Designing a minibinder against GemA

The target is the GemA protein from Bacillota, possibly a single domain of it: MANTVIQGWQKKKIYAIANALGFTDRNDKENDILHMIVHSQTGKLSIRELTSYEANMIIAYLEKQQNHSIHDVMSQGQKKKCWQLMYELQSLDAVPNPAPVGMRLAGIIERQFNVKSTPHRVFNHLSKEDGNRLIEILKNYIHSAERKYMN

The starting design is a 93-residue minibinder: SVSLTDSVFAVSAEFLRILDEYEASGDREALMAALRRLLEALSGDEGLRDYVERARAAVEGMVSDAVVPKQLDKVALALYDVAAIIYRRRRAQ

Predicted complex (target, then binder):
Amino acid sequence: MANTVIQGWQKKKIYAIANALGFTDRNDKENDILHMIVHSQTGKLSIRELTSYEANMIIAYLEKQQNHSIHDVMSQGQKKKCWQLMYELQSLDAVPNPAPVGMRLAGIIERQFNVKSTPHRVFNHLSKEDGNRLIEILKNYIHSAERKYMN
Amino acid sequence: SVSLTDSVFAVSAEFLRILDEYEASGDREALMAALRRLLEALSGDEGLRDYVERARAAVEGMVSDAVVPKQLDKVALALYDVAAIIYRRRRAQ
Repeated sequence: MANTVIQGWQKKKIYAIANALGFTDRNDKENDILHMIVHSQTGKLSIRELTSYEANMIIAYLEKQQNHSIHDVMSQGQKKKCWQLMYELQSLDAVPNPAPVGMRLAGIIERQFNVKSTPHRVFNHLSKEDGNRLIEILKNYIHSAERKYMN
Repeated sequence: SVSLTDSVFAVSAEFLRILDEYEASGDREALMAALRRLLEALSGDEGLRDYVERARAAVEGMVSDAVVPKQLDKVALALYDVAAIIYRRRRAQ
């Protein structure tokens, strides 16, 4: 079969869910959160360029985010604790040009939870349970760093 | 009651609050005005001048035509670096 292009119903569904999540921006469609997700997941900059398979991947991802957003987000206290731990961890690394703390946190979250994380939306895809796990992971990173630099 | 980390978290929290308002409104001019006000509030600390000016460059680098995710990431990183410096200074005291 040569037909692998995105179908009309898939495009409509992508935009419907993305709009409901607040991921679209009518004033900058190519650079909104939806297109950031599409680029991150597929390497493509345009939804029109997606295959039918890729479109189903995006739909599944968006539906998962929709289910998570109802009741289960990190508390402000969890977010505060994560930043405190990250600033502590950053202060323990004695390197001339340390990686930005926001990139480091986003990287940890992407690796440990297999979710998209960016500096300006670092915690957006984490549940309260994920937040508790992240705090413990960061404490372990600090303990590891303290052992490495003990003299 | 106030903790030693409240001012550091306040910078990060205020930035994220500004982003939440932008995501709800789509109002680019309000976003830019709010980010500029945050930077002005931080400008009174001479020890942070270089770091605040890096954040300002990132904010002003969101050229008039677009607020793009990549530029928002640059602003976030710059502001978190300011917060990390504030944290480190307060820990040294």

The site combines a GemA helix bearing Lys80, Trp83, Tyr87 and Glu88, a helical patch around Gly102 and Met103, and a loop containing Pro119, His120 and Arg121. Binder helices 1 and 4 lie against it. Effects on binding are inferred from computed models of the complex, so neither the structures nor the outcomes are measurements. Each mutant is built on and compared with the baseline, the best design so far.

1. Asp81Thr/Tyr87Phe ranks lower than the starting design. In the baseline, binder Tyr87 on helix 4 rests against target Tyr87 and hydrogen-bonds to target Glu88, while binder Asp81 has no steady partner. Phenylalanine keeps the ring but lacks the hydroxyl for that bond. This is a plausible cost, though the mutant has no reliable pose and the edits are not separated.

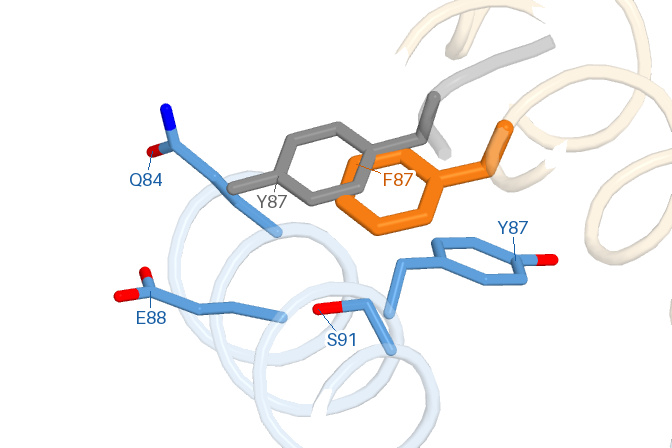
Tyr87Phe is shown with the old side chain in gray, the new one in orange, and target Gln84, Tyr87 and Glu88 in blue. Each close-up shows one of several predicted models, with close polar atoms joined by dashes; the text counts only contacts that most of the models share.

2. With Ala76Phe, predicted affinity falls. The binder's alanine, on helix 4, sits against target Pro119 and His120, and the mutant cannot be placed with confidence. A space that suits a methyl group probably has no room for an aromatic ring.

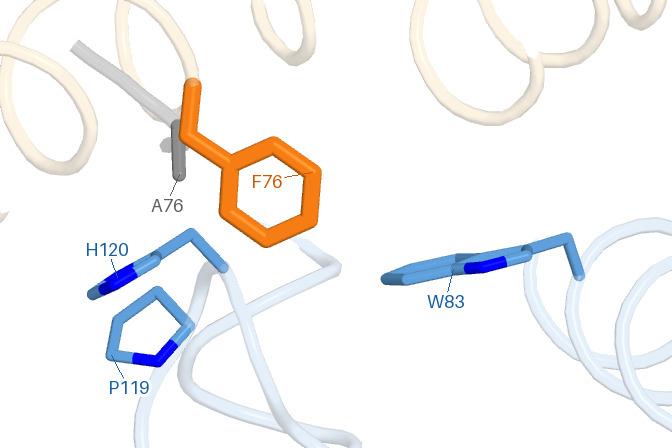
Ala76Phe is shown beside target Trp83, Pro119 and His120.

3. Gly44Asp/Leu77Ser is predicted to bind more weakly. Binder Gly44 lies in a loop without steady target contact, whereas Leu77 on helix 4 covers target Gly102, Met103 and Pro119. A small polar serine would leave that patch poorly covered. The mutant's pose is uncertain, however, and losing the flexible glycine could also matter.

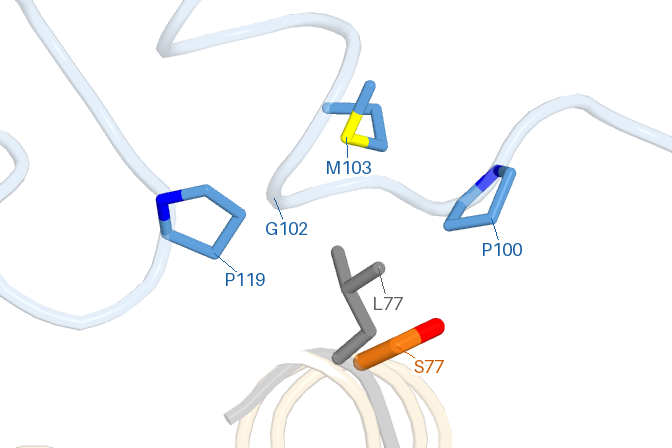
Leu77Ser is laid onto the baseline pose near target Pro100, Gly102, Met103 and Pro119.

4. Tyr87Ile ranks lower. Isoleucine offers neither the ring that meets target Tyr87 nor the hydroxyl that bonds to target Glu88, and no dependable pose emerges. Together with the first mutant, this suggests that the position needs tyrosine's reach and polar tip.

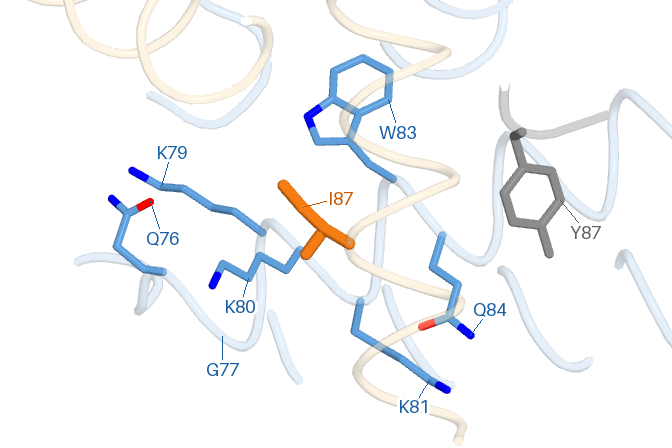
Tyr87Ile is overlaid on the baseline pose, with target Lys80, Trp83 and Gln84 among the residues drawn.

5. Val8Trp raises predicted affinity sharply. On binder helix 1, valine reaches only target Tyr87, while tryptophan spreads across target Lys80, Trp83, Gln84 and Tyr87. Its broad ring probably buries much more of this helix face. The pose also shifts: binder Arg88 gains a hydrogen bond to target Gln90, and binder Tyr80 leaves target Gly102. This mutant becomes the baseline.

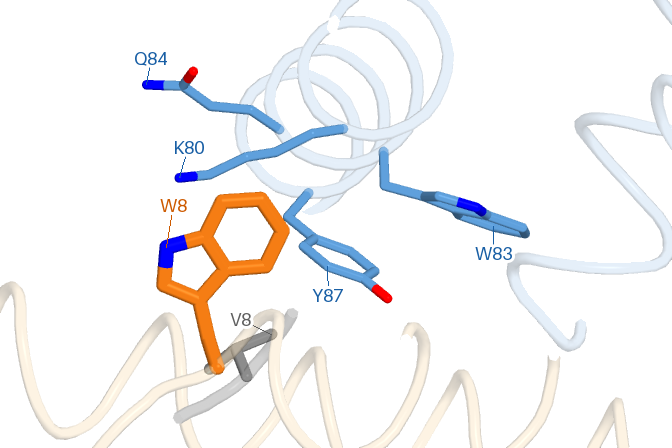
Val8Trp is shown with target Lys80, Trp83, Gln84 and Tyr87, the old binder laid onto the new pose.

6. Arg17Ser leaves the ranking about the same. Although position 17 is on binder helix 1, neither side chain makes steady contact with GemA, which likely explains why size and charge matter little here. The edit is not kept.

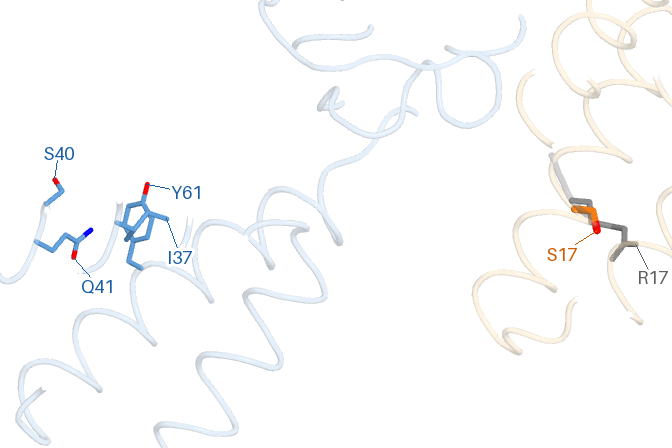
Arg17Ser is shown with target Ile37, Ser40, Gln41 and Tyr61.

7. Asp81Trp is predicted to bind far more weakly. In the current baseline, binder Asp81 on helix 4 hydrogen-bonds to the backbone of target Val101. Tryptophan cannot accept that bond and adds considerable bulk. Either could be responsible, since the modelled complex is too uncertain to distinguish them.

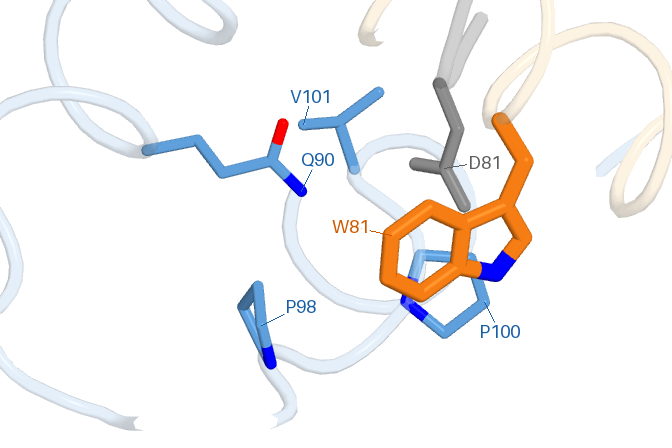
Asp81Trp appears near target Gln90, Pro98, Pro100 and Val101.

8. Leu16Glu ranks far higher. The leucine on binder helix 1 only grazes target Gln76, whereas glutamate hydrogen-bonds to it and lies against target Lys79, forming a salt bridge. An acid appears to suit this polar, positively charged edge. Elsewhere, binder Phe9 meets target Lys79, and target Arg121 gains packing from binder Leu19 and a salt bridge from binder Asp20. The edit joins Val8Trp in the baseline.

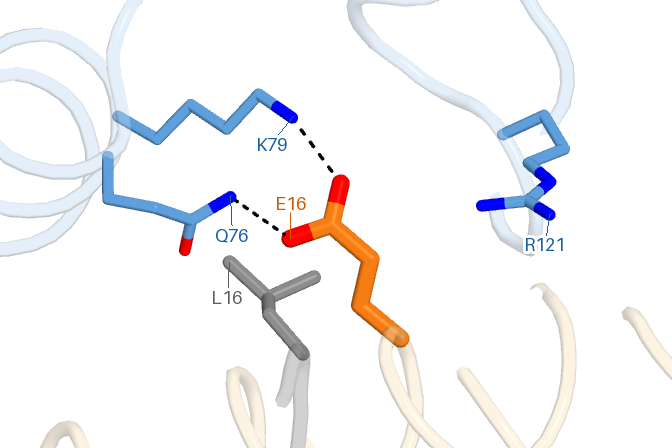
Leu16Glu is shown with target Gln76, Lys79 and Arg121.

9. Predicted affinity falls steeply with Leu19Asp/Leu77Arg. Binder position 19 trades packing against target His120 and Arg121 for a salt bridge to Arg121. Binder Arg77 touches target Pro100 and Met103 but gives up leucine's contacts with Gly102 and Pro119. Binder Asp73 and Tyr80 also lose their hydrogen bonds to the target loop's backbone. The new charges seem to unsettle the fit around that loop, though each edit's share is unknown.

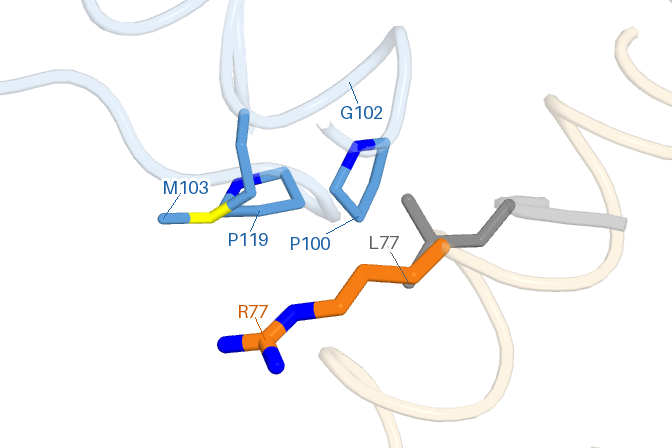
Leu77Arg is shown beside target Pro100, Gly102, Met103 and Pro119.

10. Phe9Glu ranks about level with the baseline. Phenylalanine on binder helix 1 touches target Ile33, Lys79 and Lys80, while glutamate finds no lasting partner. Binder Trp8 loses contact with target Trp83, and binder Glu16 loses its bonds to target Gln76 and Lys79. Binder Asp81 engages target Pro100 and Val101, perhaps compensating, but the contacts do not fully explain the tie. The baseline keeps Phe9.

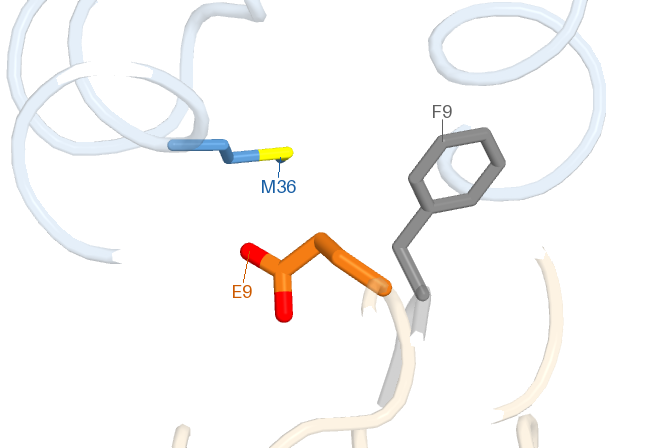
Phe9Glu is shown with target Met36, the old binder superimposed on the new pose.

11. Asp6Gln/Asp73Phe ranks far lower. Binder Asp6, in a loop, merely brushes target Asn31. Binder Asp73 on helix 4 sits against target Pro119 and hydrogen-bonds to the backbone and side chain of His120. Phenylalanine cannot make those bonds, so position 73 is the likelier cause, although the edits come together and yield no trustworthy pose.

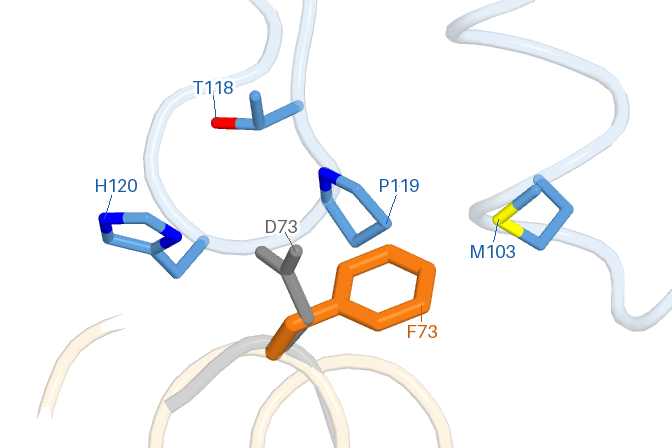
Asp73Phe is laid onto the baseline pose beside target Met103, Thr118, Pro119 and His120.

12. Leu77Tyr/Arg88Thr is predicted to bind much more weakly. On binder helix 4, Tyr77 retains leucine's partners and adds target Pro100, while Thr88 loses arginine's hydrogen bond to target Gln90. Binder Asp81 gains a bond to the target Val101 backbone, but binder Phe9 and Tyr80 lose touch with target Lys79 and Gly102, respectively. Crowding by the larger ring, the missing Gln90 bond, or both may account for the drop.

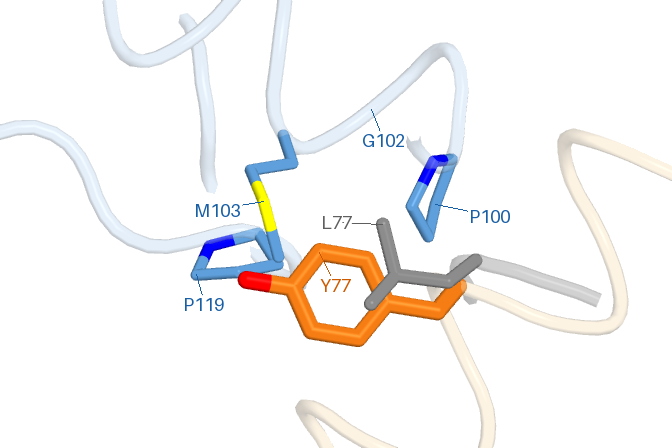
Leu77Tyr appears with target Pro100, Gly102, Met103 and Pro119.

13. With Ser12Leu/Ala84Gly, predicted affinity rises. Ser12 on binder helix 1 hardly reaches target Tyr87 in this baseline, while leucine settles against target Trp83. On helix 4, glycine gives up most of alanine's contact with target Tyr87. Binder Ala76, Ala83 and Tyr87 also lose packing against target Pro119, Tyr87 and Glu88, respectively. Nonpolar contact with Trp83 may outweigh these losses, or glycine may let the helices settle differently. Neither edit is tested alone, and both are carried forward.

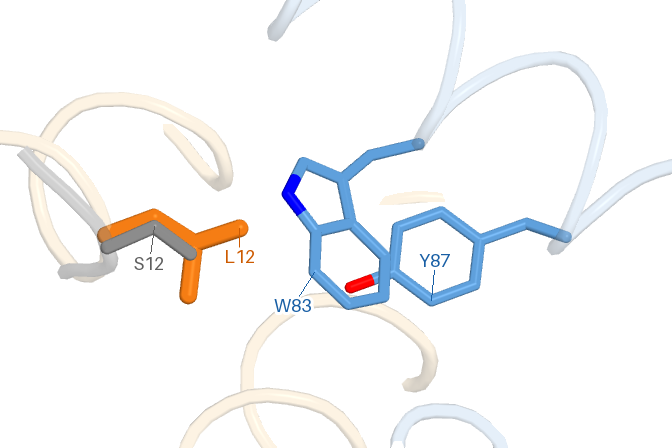
Ser12Leu is shown with target Trp83 and Tyr87, the old binder laid onto the new pose.

14. Pro69Arg leaves predicted affinity essentially unchanged. Proline on binder helix 4 skims target His120, and arginine lies more fully against it. Binder Ala83 and Tyr87 recover their lost packing, while binder Leu77 loses contact with target Pro100. The extra contact at His120 apparently adds little, and the edit is dropped.

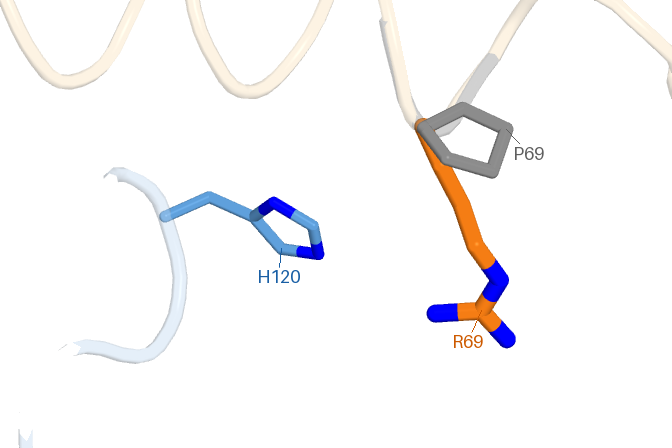
Pro69Arg is shown beside target His120, the old binder overlaid on the new pose.

15. Phe15Asn/Pro69Ser is predicted to bind about as tightly as the baseline. Asparagine on binder helix 1 loses phenylalanine's contact with target His120, which Ser69, like proline, only just reaches. Binder Tyr87 regains packing with target Glu88, and binder Leu77 parts from target Pro100. Phe15 may be dispensable because other binder residues still surround His120. Neither edit is kept.

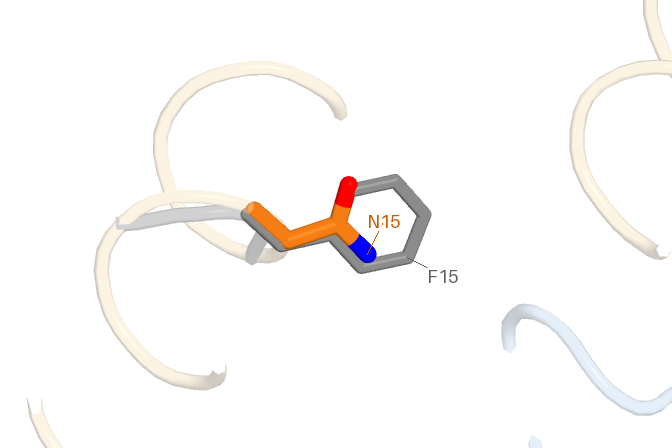
Phe15Asn is shown with the old binder laid onto the new pose and no target residue near enough to draw.

The best design overall is mutant 13, which carries Val8Trp/Ser12Leu/Leu16Glu/Ala84Gly, ranks far higher than the start and has a confidently predicted interface: SVSLTDSWFAVLAEFERILDEYEASGDREALMAALRRLLEALSGDEGLRDYVERARAAVEGMVSDAVVPKQLDKVALALYDVAGIIYRRRRAQ

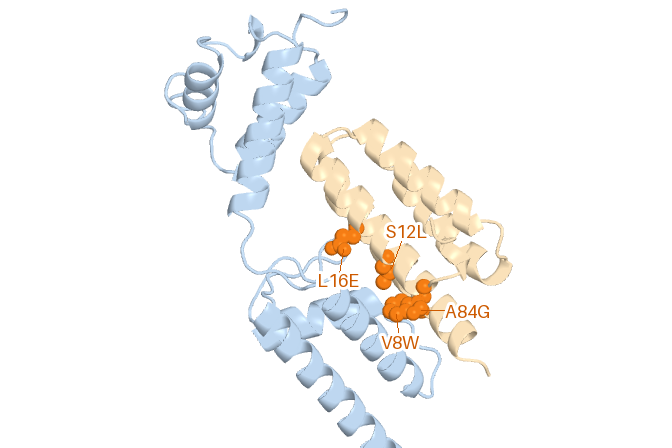
The final complex shows GemA in pale blue and the binder in pale orange, with side chains that differ from the start as orange spheres.

On binder helix 1, the predictions favor a large aromatic at position 8 against the target's Trp83 and Tyr87 face, and an acid at 16 near target Gln76 and Lys79. Leucine at 12 is favored when paired with glycine at 84. In the final model, binder Glu16, Asp20 and Glu23 all form salt bridges with target Arg121, with binder Leu19 packed alongside.

On helix 4, they favor keeping aspartate at 73 to bond with target His120, a small residue at 76, leucine at 77 over target Gly102 and Met103, and tyrosine at 87 to reach target Glu88. Binder Tyr80 spans target Trp83 and Pro119, though it is never varied.

The predictions argue against bulky rings at binder positions 76 and 81 and against replacing binder Tyr87. On the less certain evidence of paired edits, they also discourage replacing binder Leu19, Asp73, Leu77 or Arg88. Binder positions 9, 15, 17 and 69 tolerate the substitutions tried.